Mutational analysis of a nanobody designed against an HTH cro/C1-type protein

The target was an HTH cro/C1-type domain-containing protein from Actinomycetes.

Target sequence: MQNNHINRRKAFGARLRALRTTAGLTQERLAERAGFDRSFYVEVEHGKHSLLLDRVFDLADALDVDIVELFSSPEHN

Starting nanobody, numbered sequentially along the chain: QVQLVESGGGLVQSGDSLRLSCTASGRILSDYLTGWYRQAPGKRRELVADITPVGIKYYADSVKGRFTISRDNTKDTVYLQMNSLKPEDTAVYYCNADPIGSDIQYWGKGTQVTVSS

Predicted complex (target, then binder):
């Protein structure tokens, strides 16, 4: 079964992790900033969940980035 | 071992301002994720504001526009400027420092802020 959404969630999780580490945040603190359960947040980074749009905005706000950054490839790649 | 000492708490009237300070004994706050939590009686401790080593700030919705977090790396001190204080801001305020690469977080003993109506 081809599931492009699994690959999309994994790509999102990887981008989220990159933005978080660049910002200098632990998984615990980003989860706390964004109102996520910590263990659920860890699973989001691994591509395990489809998020509601409001939750994606919560992550962007917690990182202090535009939401588009969560869907962008790394700069100059 | 890092020790955090908070100061600047007190009793004030609604609408007043206070500035909290948190000074570290380890001179390493510039590399730490640092910030302020508060706990009112009978309530869970909540994150109020924090600042990352690279300067990215966060504010809880309840304090946005009224509180400002800042850091002076030359003094190893983190500040919380609290303007337009409301009775619901009454709490013990705690400084927190997280070195990020460790499971150990550091906490101050807290400073009381009381806002009378």
């Amino acid at each position: 079964m081809q599931n492009n959404h699994i690959n999309r969630r994994k790509a999102f999780g990887a981008r989220l992790r990159a933005l978080r580490t660049t910002a200098g945040l632990t998984q615990e603190r980003l989860a706390e900033r964004a109102g996520f359960d910590r263990s659920f947040y860890v699973e989001v980074e691994h591509g395990k969940h489809s998020l509601l749009l409001d939750r994606v905005f919560d992550l962007a706000d917690a990182l202090d980035v535009d939401i588009v950054e969560l869907f962008s490839s790394p700069e100059h790649n | 071992q890092v020790q955090l000492v908070e100061s600047g708490g007190g009793l004030v009237q609604s609408g007043d301002s206070l500035r909290l300070s948190c000074t570290a004994s380890g001179r390493i706050l510039s590399d730490y994720l640092t910030g302020w939590y508060r706990q009112a009686p009978g309530k869970r401790r909540e994150l109020v504001a924090d600042i990352t080593p690279v300067g990215i700030k966060y504010y809880a919705d309840s304090v946005k526009g009224r509180f400002t977090i800042s850091r002076d790396n030359t003094k190893d001190t983190v500040y919380l400027q609290m303007n337009s204080l409301k009775p619901e801001d009454t709490a013990v305020y705690y400084c927190n420092a997280d070195p990020i690469g460790s499971d150990i977080q550091y906490w101050g003993k807290g400073t009381q802020v009381t806002v009378s109506s």

All structures were modelled, and whether a mutation helped, harmed or maintained binding was decided by computation rather than experiment.

Once Y32->L was made in CDR1, the predicted interaction stayed about as strong as in the starting design, which remained the reference. Neither tyrosine nor leucine made steady contact with the target, consistent with a position outside the interface.

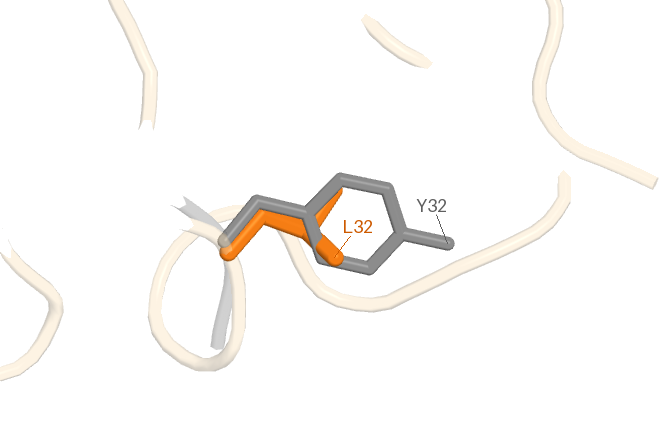
Y32->L, with no target residue near enough to draw; close-ups show old side chains in gray, new ones in orange and target residues in blue. Only one of the repeated predictions is pictured each time, with dashes for its possible hydrogen bonds; a bond that most other predictions lack is treated as absent in the text.

Given T52->N and Y58->F in CDR2 and I100->P in CDR3, the next mutant was expected to fall far short of the reference. T52 had hydrogen-bonded to the backbone of target A23 and packed against A23, G24 and L25. Y58 had rested on target R33 and bonded to its backbone, while I100 had covered target G24 and T26. The mutant could not be placed reliably, so its contacts were unknown. Asparagine may have fitted poorly at 52, or proline may have distorted CDR3.

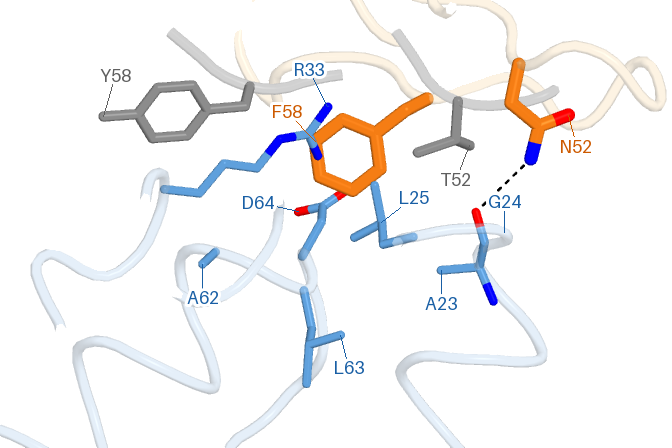
T52->N and Y58->F near target A23, G24, L25 and R33.

Introducing L33->V in CDR1 with P53->V and V54->P in CDR2 brought a steep decline in predicted binding. L33 had lain against target L25 and R29, P53 against G24, and V54 against A23. No dependable complex emerged. The shorter valine might not have reached as far as L33, and moving the proline could have reshaped CDR2, but these effects were not separated.

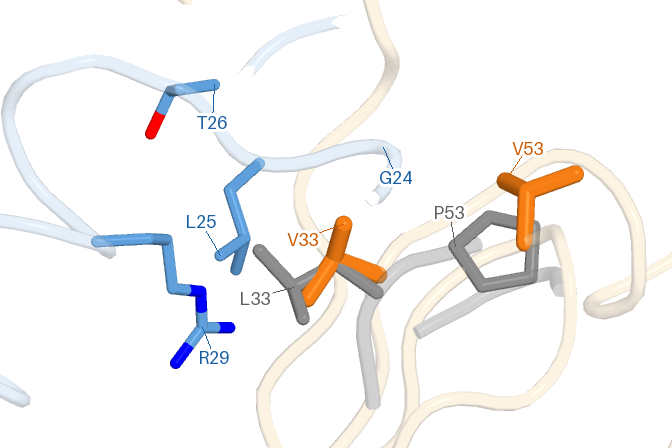
L33->V and P53->V near target G24, L25, T26 and R29.

The CDR3 mutation D98->L probably made a much worse binder. D98 had only grazed target T26 and R29, yet the leucine mutant had no well-defined binding mode. Such marginal contacts did not explain so large a loss.

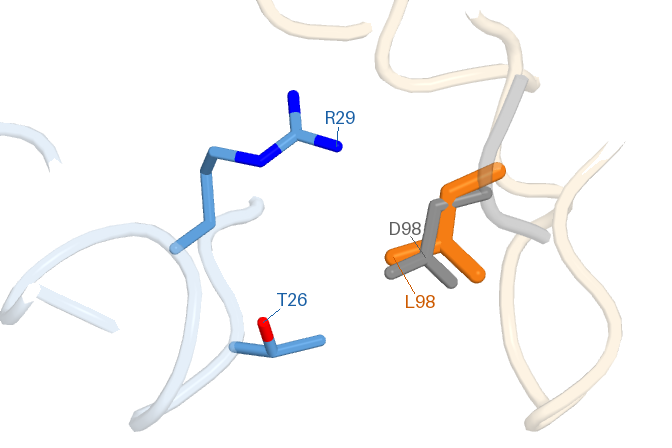
D98->L beside target T26 and R29.

With L33->K, I56->M and K57->Y in place, the modelled interaction was severely undermined. Besides L33, this mutant lost I56, which had packed against target A23 and hydrogen-bonded to R33 through its backbone; K57 had merely brushed R33. The new arrangement was unresolved. Lysine at 33 would have brought positive charge beside target R29, a plausible but unisolated cause.

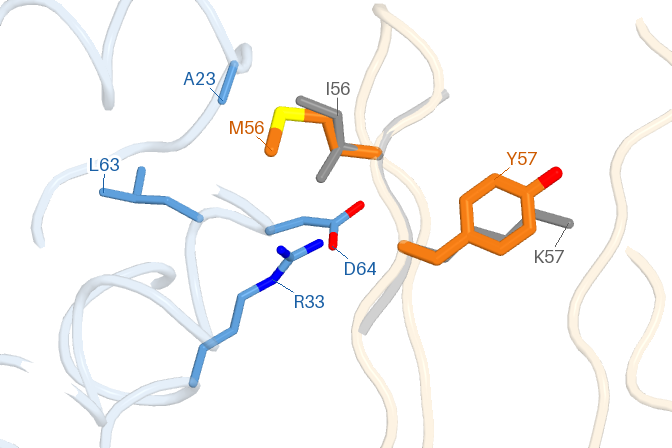
I56->M and K57->Y, overlaid on the reference pose, near target A23, R33, L63 and D64.

The mutant carrying T52->N, Y58->M and D98->N was expected to bind far less well than the reference, and its position on the target was uncertain. It gave up the threonine bonded to target A23, the ring against R33 and the charge near R29. T52->N had now appeared in both heavily penalized mutants that altered this position, though never alone.

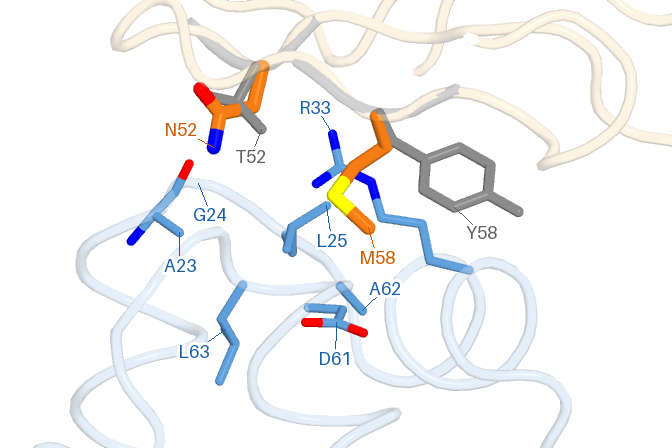
T52->N and Y58->M, overlaid on the reference pose, near target A23, G24, L25 and R33.

Combining Y58->F, D98->V and I100->V improved predicted binding, and this mutant became the reference. F58 still lay against target R33 but lacked the hydroxyl for the backbone hydrogen bond. V98 skimmed target T26 and R29 as aspartate had, V100 made no steady contact, and T52 lost its packing against G24. These losses did not explain the gain, and no mutation could be credited individually. They did suggest that the hydroxyl at 58 and the charge at 98 were dispensable, so the earlier D98->L result more likely reflected leucine's size or shape than the missing charge.

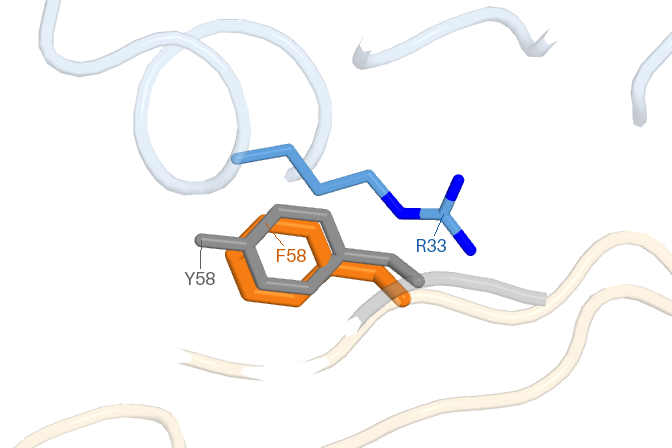
Y58->F beside target R33.

A mutant with L33->V, V54->D, I56->N and F58->I was probably a far weaker binder, and modelling gave it no trustworthy orientation. V54 and I56 had offered nonpolar surfaces to target A23, whose methyl group would poorly repay the burial of aspartate or asparagine. The leucine against target L25 and R29 and the ring against R33 were replaced at the same time, so any of these changes could have contributed.

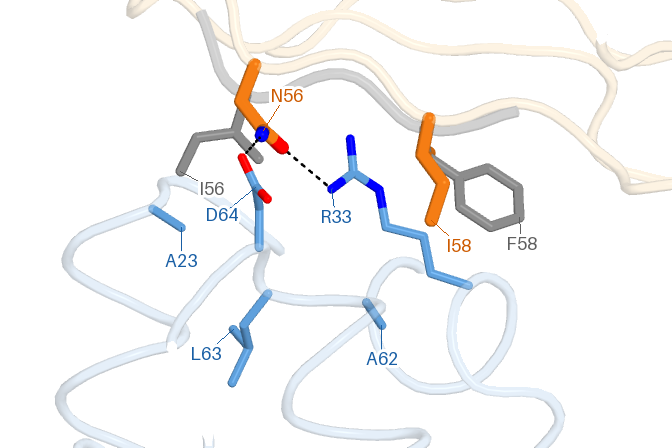
I56->N and F58->I near target A23, R33, L63 and D64.

Once N96->Y was made in CDR3, the predicted interaction was greatly weakened. N96 had hydrogen-bonded to target R29, which was also surrounded by binder L33, Y37 and D50. Although the mutant complex was not resolved, this single mutation suggested that a bulky ring could not stand in for a compact amide in that crowded spot.

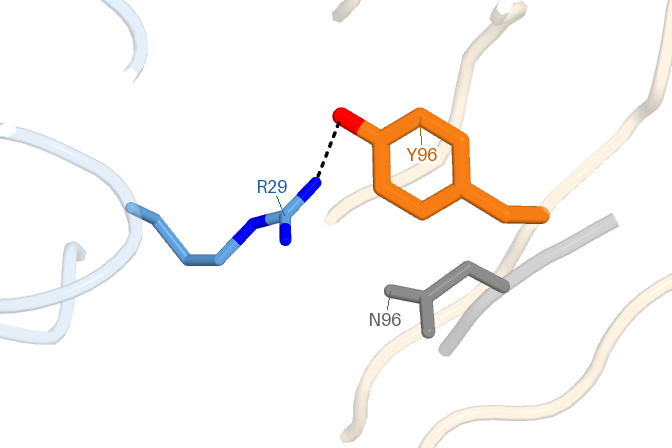
N96->Y beside target R29.

Given D50->N, T52->W and I56->V in CDR2, the mutant was expected to trail the reference by a wide margin. D50 had formed salt bridges with target R29 and R33, which neutral asparagine could not reproduce. Tryptophan was presumably too large for the place of T52 against target A23 and L25, and valine shortened the side chain that had met A23 from position 56. Without a credible model of the complex, these explanations remained inferences.

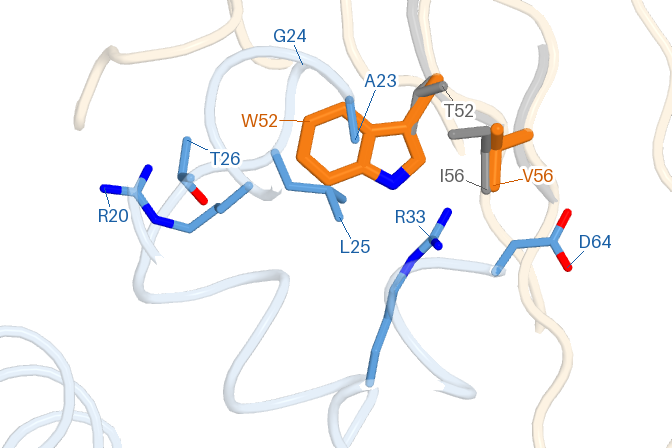
T52->W and I56->V, overlaid on the reference pose, near target A23, G24, L25 and R33.

Introducing Y32->L into the current reference improved predicted binding, and the mutation was carried forward. Again, neither residue touched the target steadily, so contacts offered no explanation. Because the same mutation had been neutral in the starting design, its benefit may have depended on the background, perhaps through the conformation of neighbouring loops.

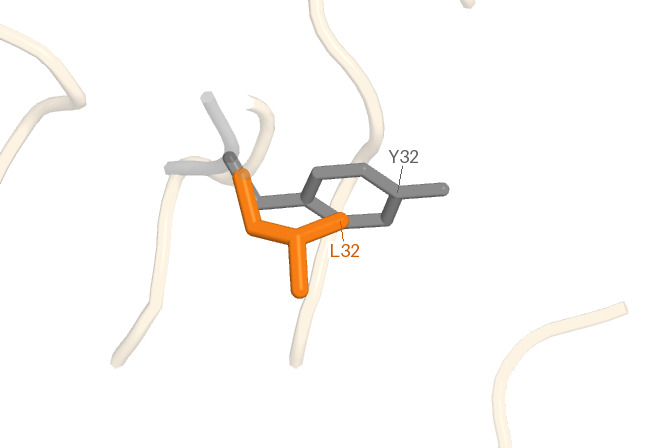
Y32->L, with no target residue within drawing distance.

Together, L33->E, P53->V, F58->L and V98->S probably produced a much poorer binder, for which no reliable placement was found. The mutations altered the packing of L33 on target L25 and R29, of P53 on G24 and of F58 on R33, along with a marginal contact at 98. Glutamate might have complemented R29 but would have been a poor neighbour for L25. Valine, lysine and glutamate at 33 had all accompanied large losses, always alongside other mutations.

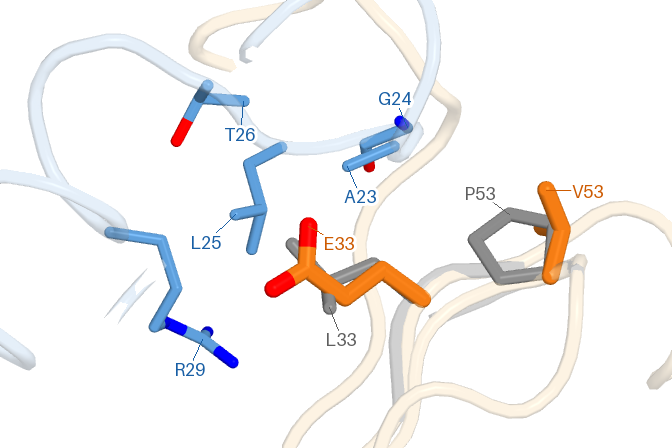
L33->E and P53->V, overlaid on the reference pose, near target G24, L25, T26 and R29.

After Q105->S in CDR3, predicted binding was essentially preserved, and the reference was retained. Q105 had hydrogen-bonded to target E28, whereas the shorter serine made no lasting contact. That bond apparently contributed little, as is common where water competes for polar groups.

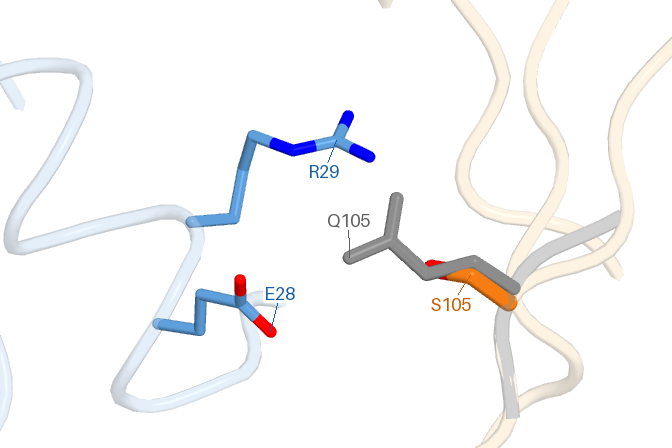
Q105->S near target E28 and R29.

With I28->A in CDR1 and P99->D, G101->S and D103->E in CDR3, the mutant was expected to surpass the reference, and it took over that role. Positions 28, 99 and 101 had no steady target contact before or after. D103 had just reached target T26, whereas the longer E103 formed a salt bridge with target R38. V100 also settled onto target G24 and T26, and T52 regained its packing against G24. The new charge pair and a reshaped CDR3 could each have helped, but no mutation was isolated.

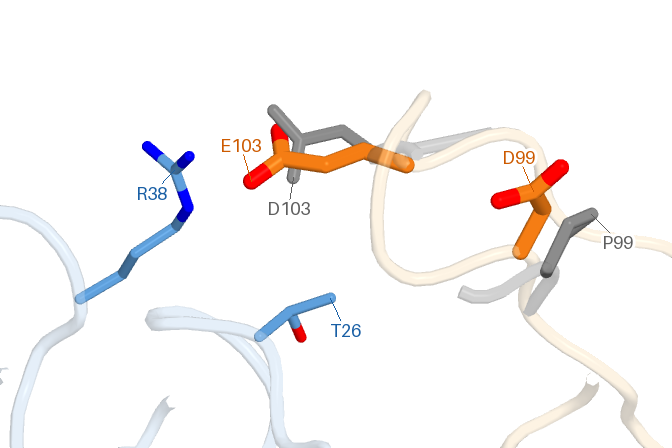
D103->E and P99->D near target T26 and R38.

Introducing S101->A gave no appreciable shift in predicted binding, and serine was kept. Neither side chain engaged the target steadily, so the hydroxyl at this CDR3 position appeared unnecessary.

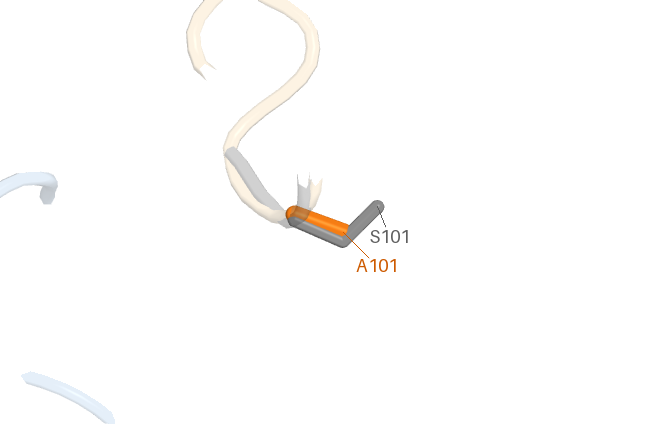
S101->A, with no target residue close enough to show.

The combination of T52->A, F58->Q and Q105->K probably made a far worse binder, with no convincing bound structure. Alanine lacked the hydroxyl and some of the bulk with which T52 had met target A23, G24 and L25, and glutamine removed the ring from target R33. Since the bond from Q105 to target E28 had already seemed expendable, the CDR2 mutations were the likelier causes, although lysine at 105 was never tested alone.

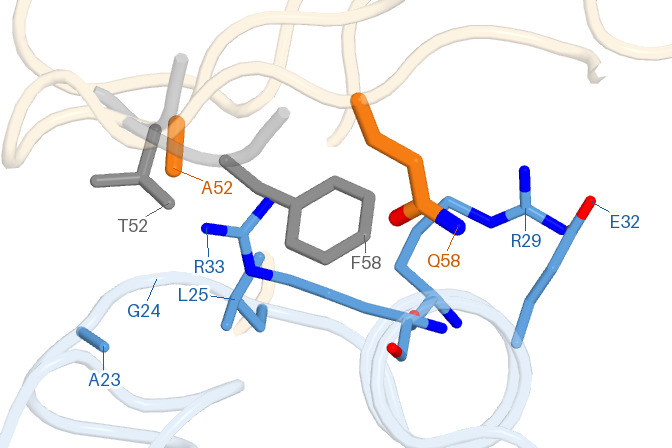
T52->A and F58->Q near target A23, G24, L25 and R33.

The best design overall carried I28->A, Y32->L, Y58->F, D98->V, P99->D, I100->V, G101->S and D103->E. It was predicted to bind far better than the starting nanobody, through a confidently modelled interface.

Final sequence: QVQLVESGGGLVQSGDSLRLSCTASGRALSDLLTGWYRQAPGKRRELVADITPVGIKFYADSVKGRFTISRDNTKDTVYLQMNSLKPEDTAVYYCNAVDVSSEIQYWGKGTQVTVSS

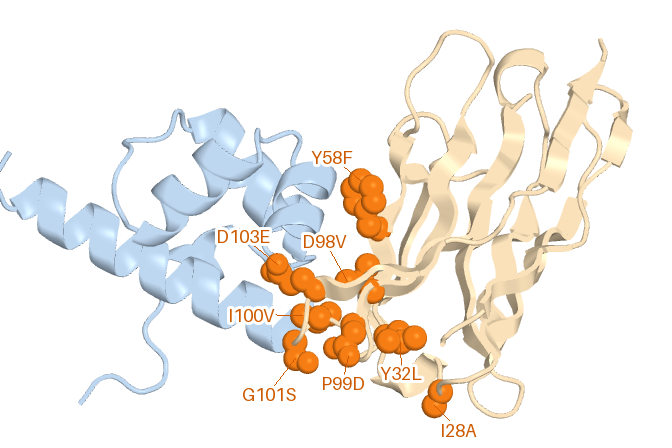
The final complex, with the target in pale blue, the binder in pale orange and side chains that differ from the start as orange spheres.

The predictions favored a binder that enclosed the target's helical R29 and R33. An acidic D50 paired with both arginines, a compact N96 hydrogen-bonded to R29, and L33 and an aromatic residue at 58 supplied packing. Framework Y37 and L47, which were never varied, met target R29 and E32. The adjoining target stretch from A23 to T26 was matched by small or aliphatic residues at binder positions 52, 53, 54, 56 and 100, with T52 adding a hydrogen bond to the target backbone. At the edge, E103 reached target R38, while serine at 105 and alanine at 101 were tolerated.

The clearest substitutions to avoid were tyrosine at 96 and leucine at 98, although valine at 98 was accommodated. On the weaker evidence of combined mutations, the predictions also disfavored replacing L33 or T52, neutralizing D50, removing the ring at 58, or placing polar side chains at 54 and 56. The predicted gains all left that core chemistry in place and came with changes at or beyond its margins.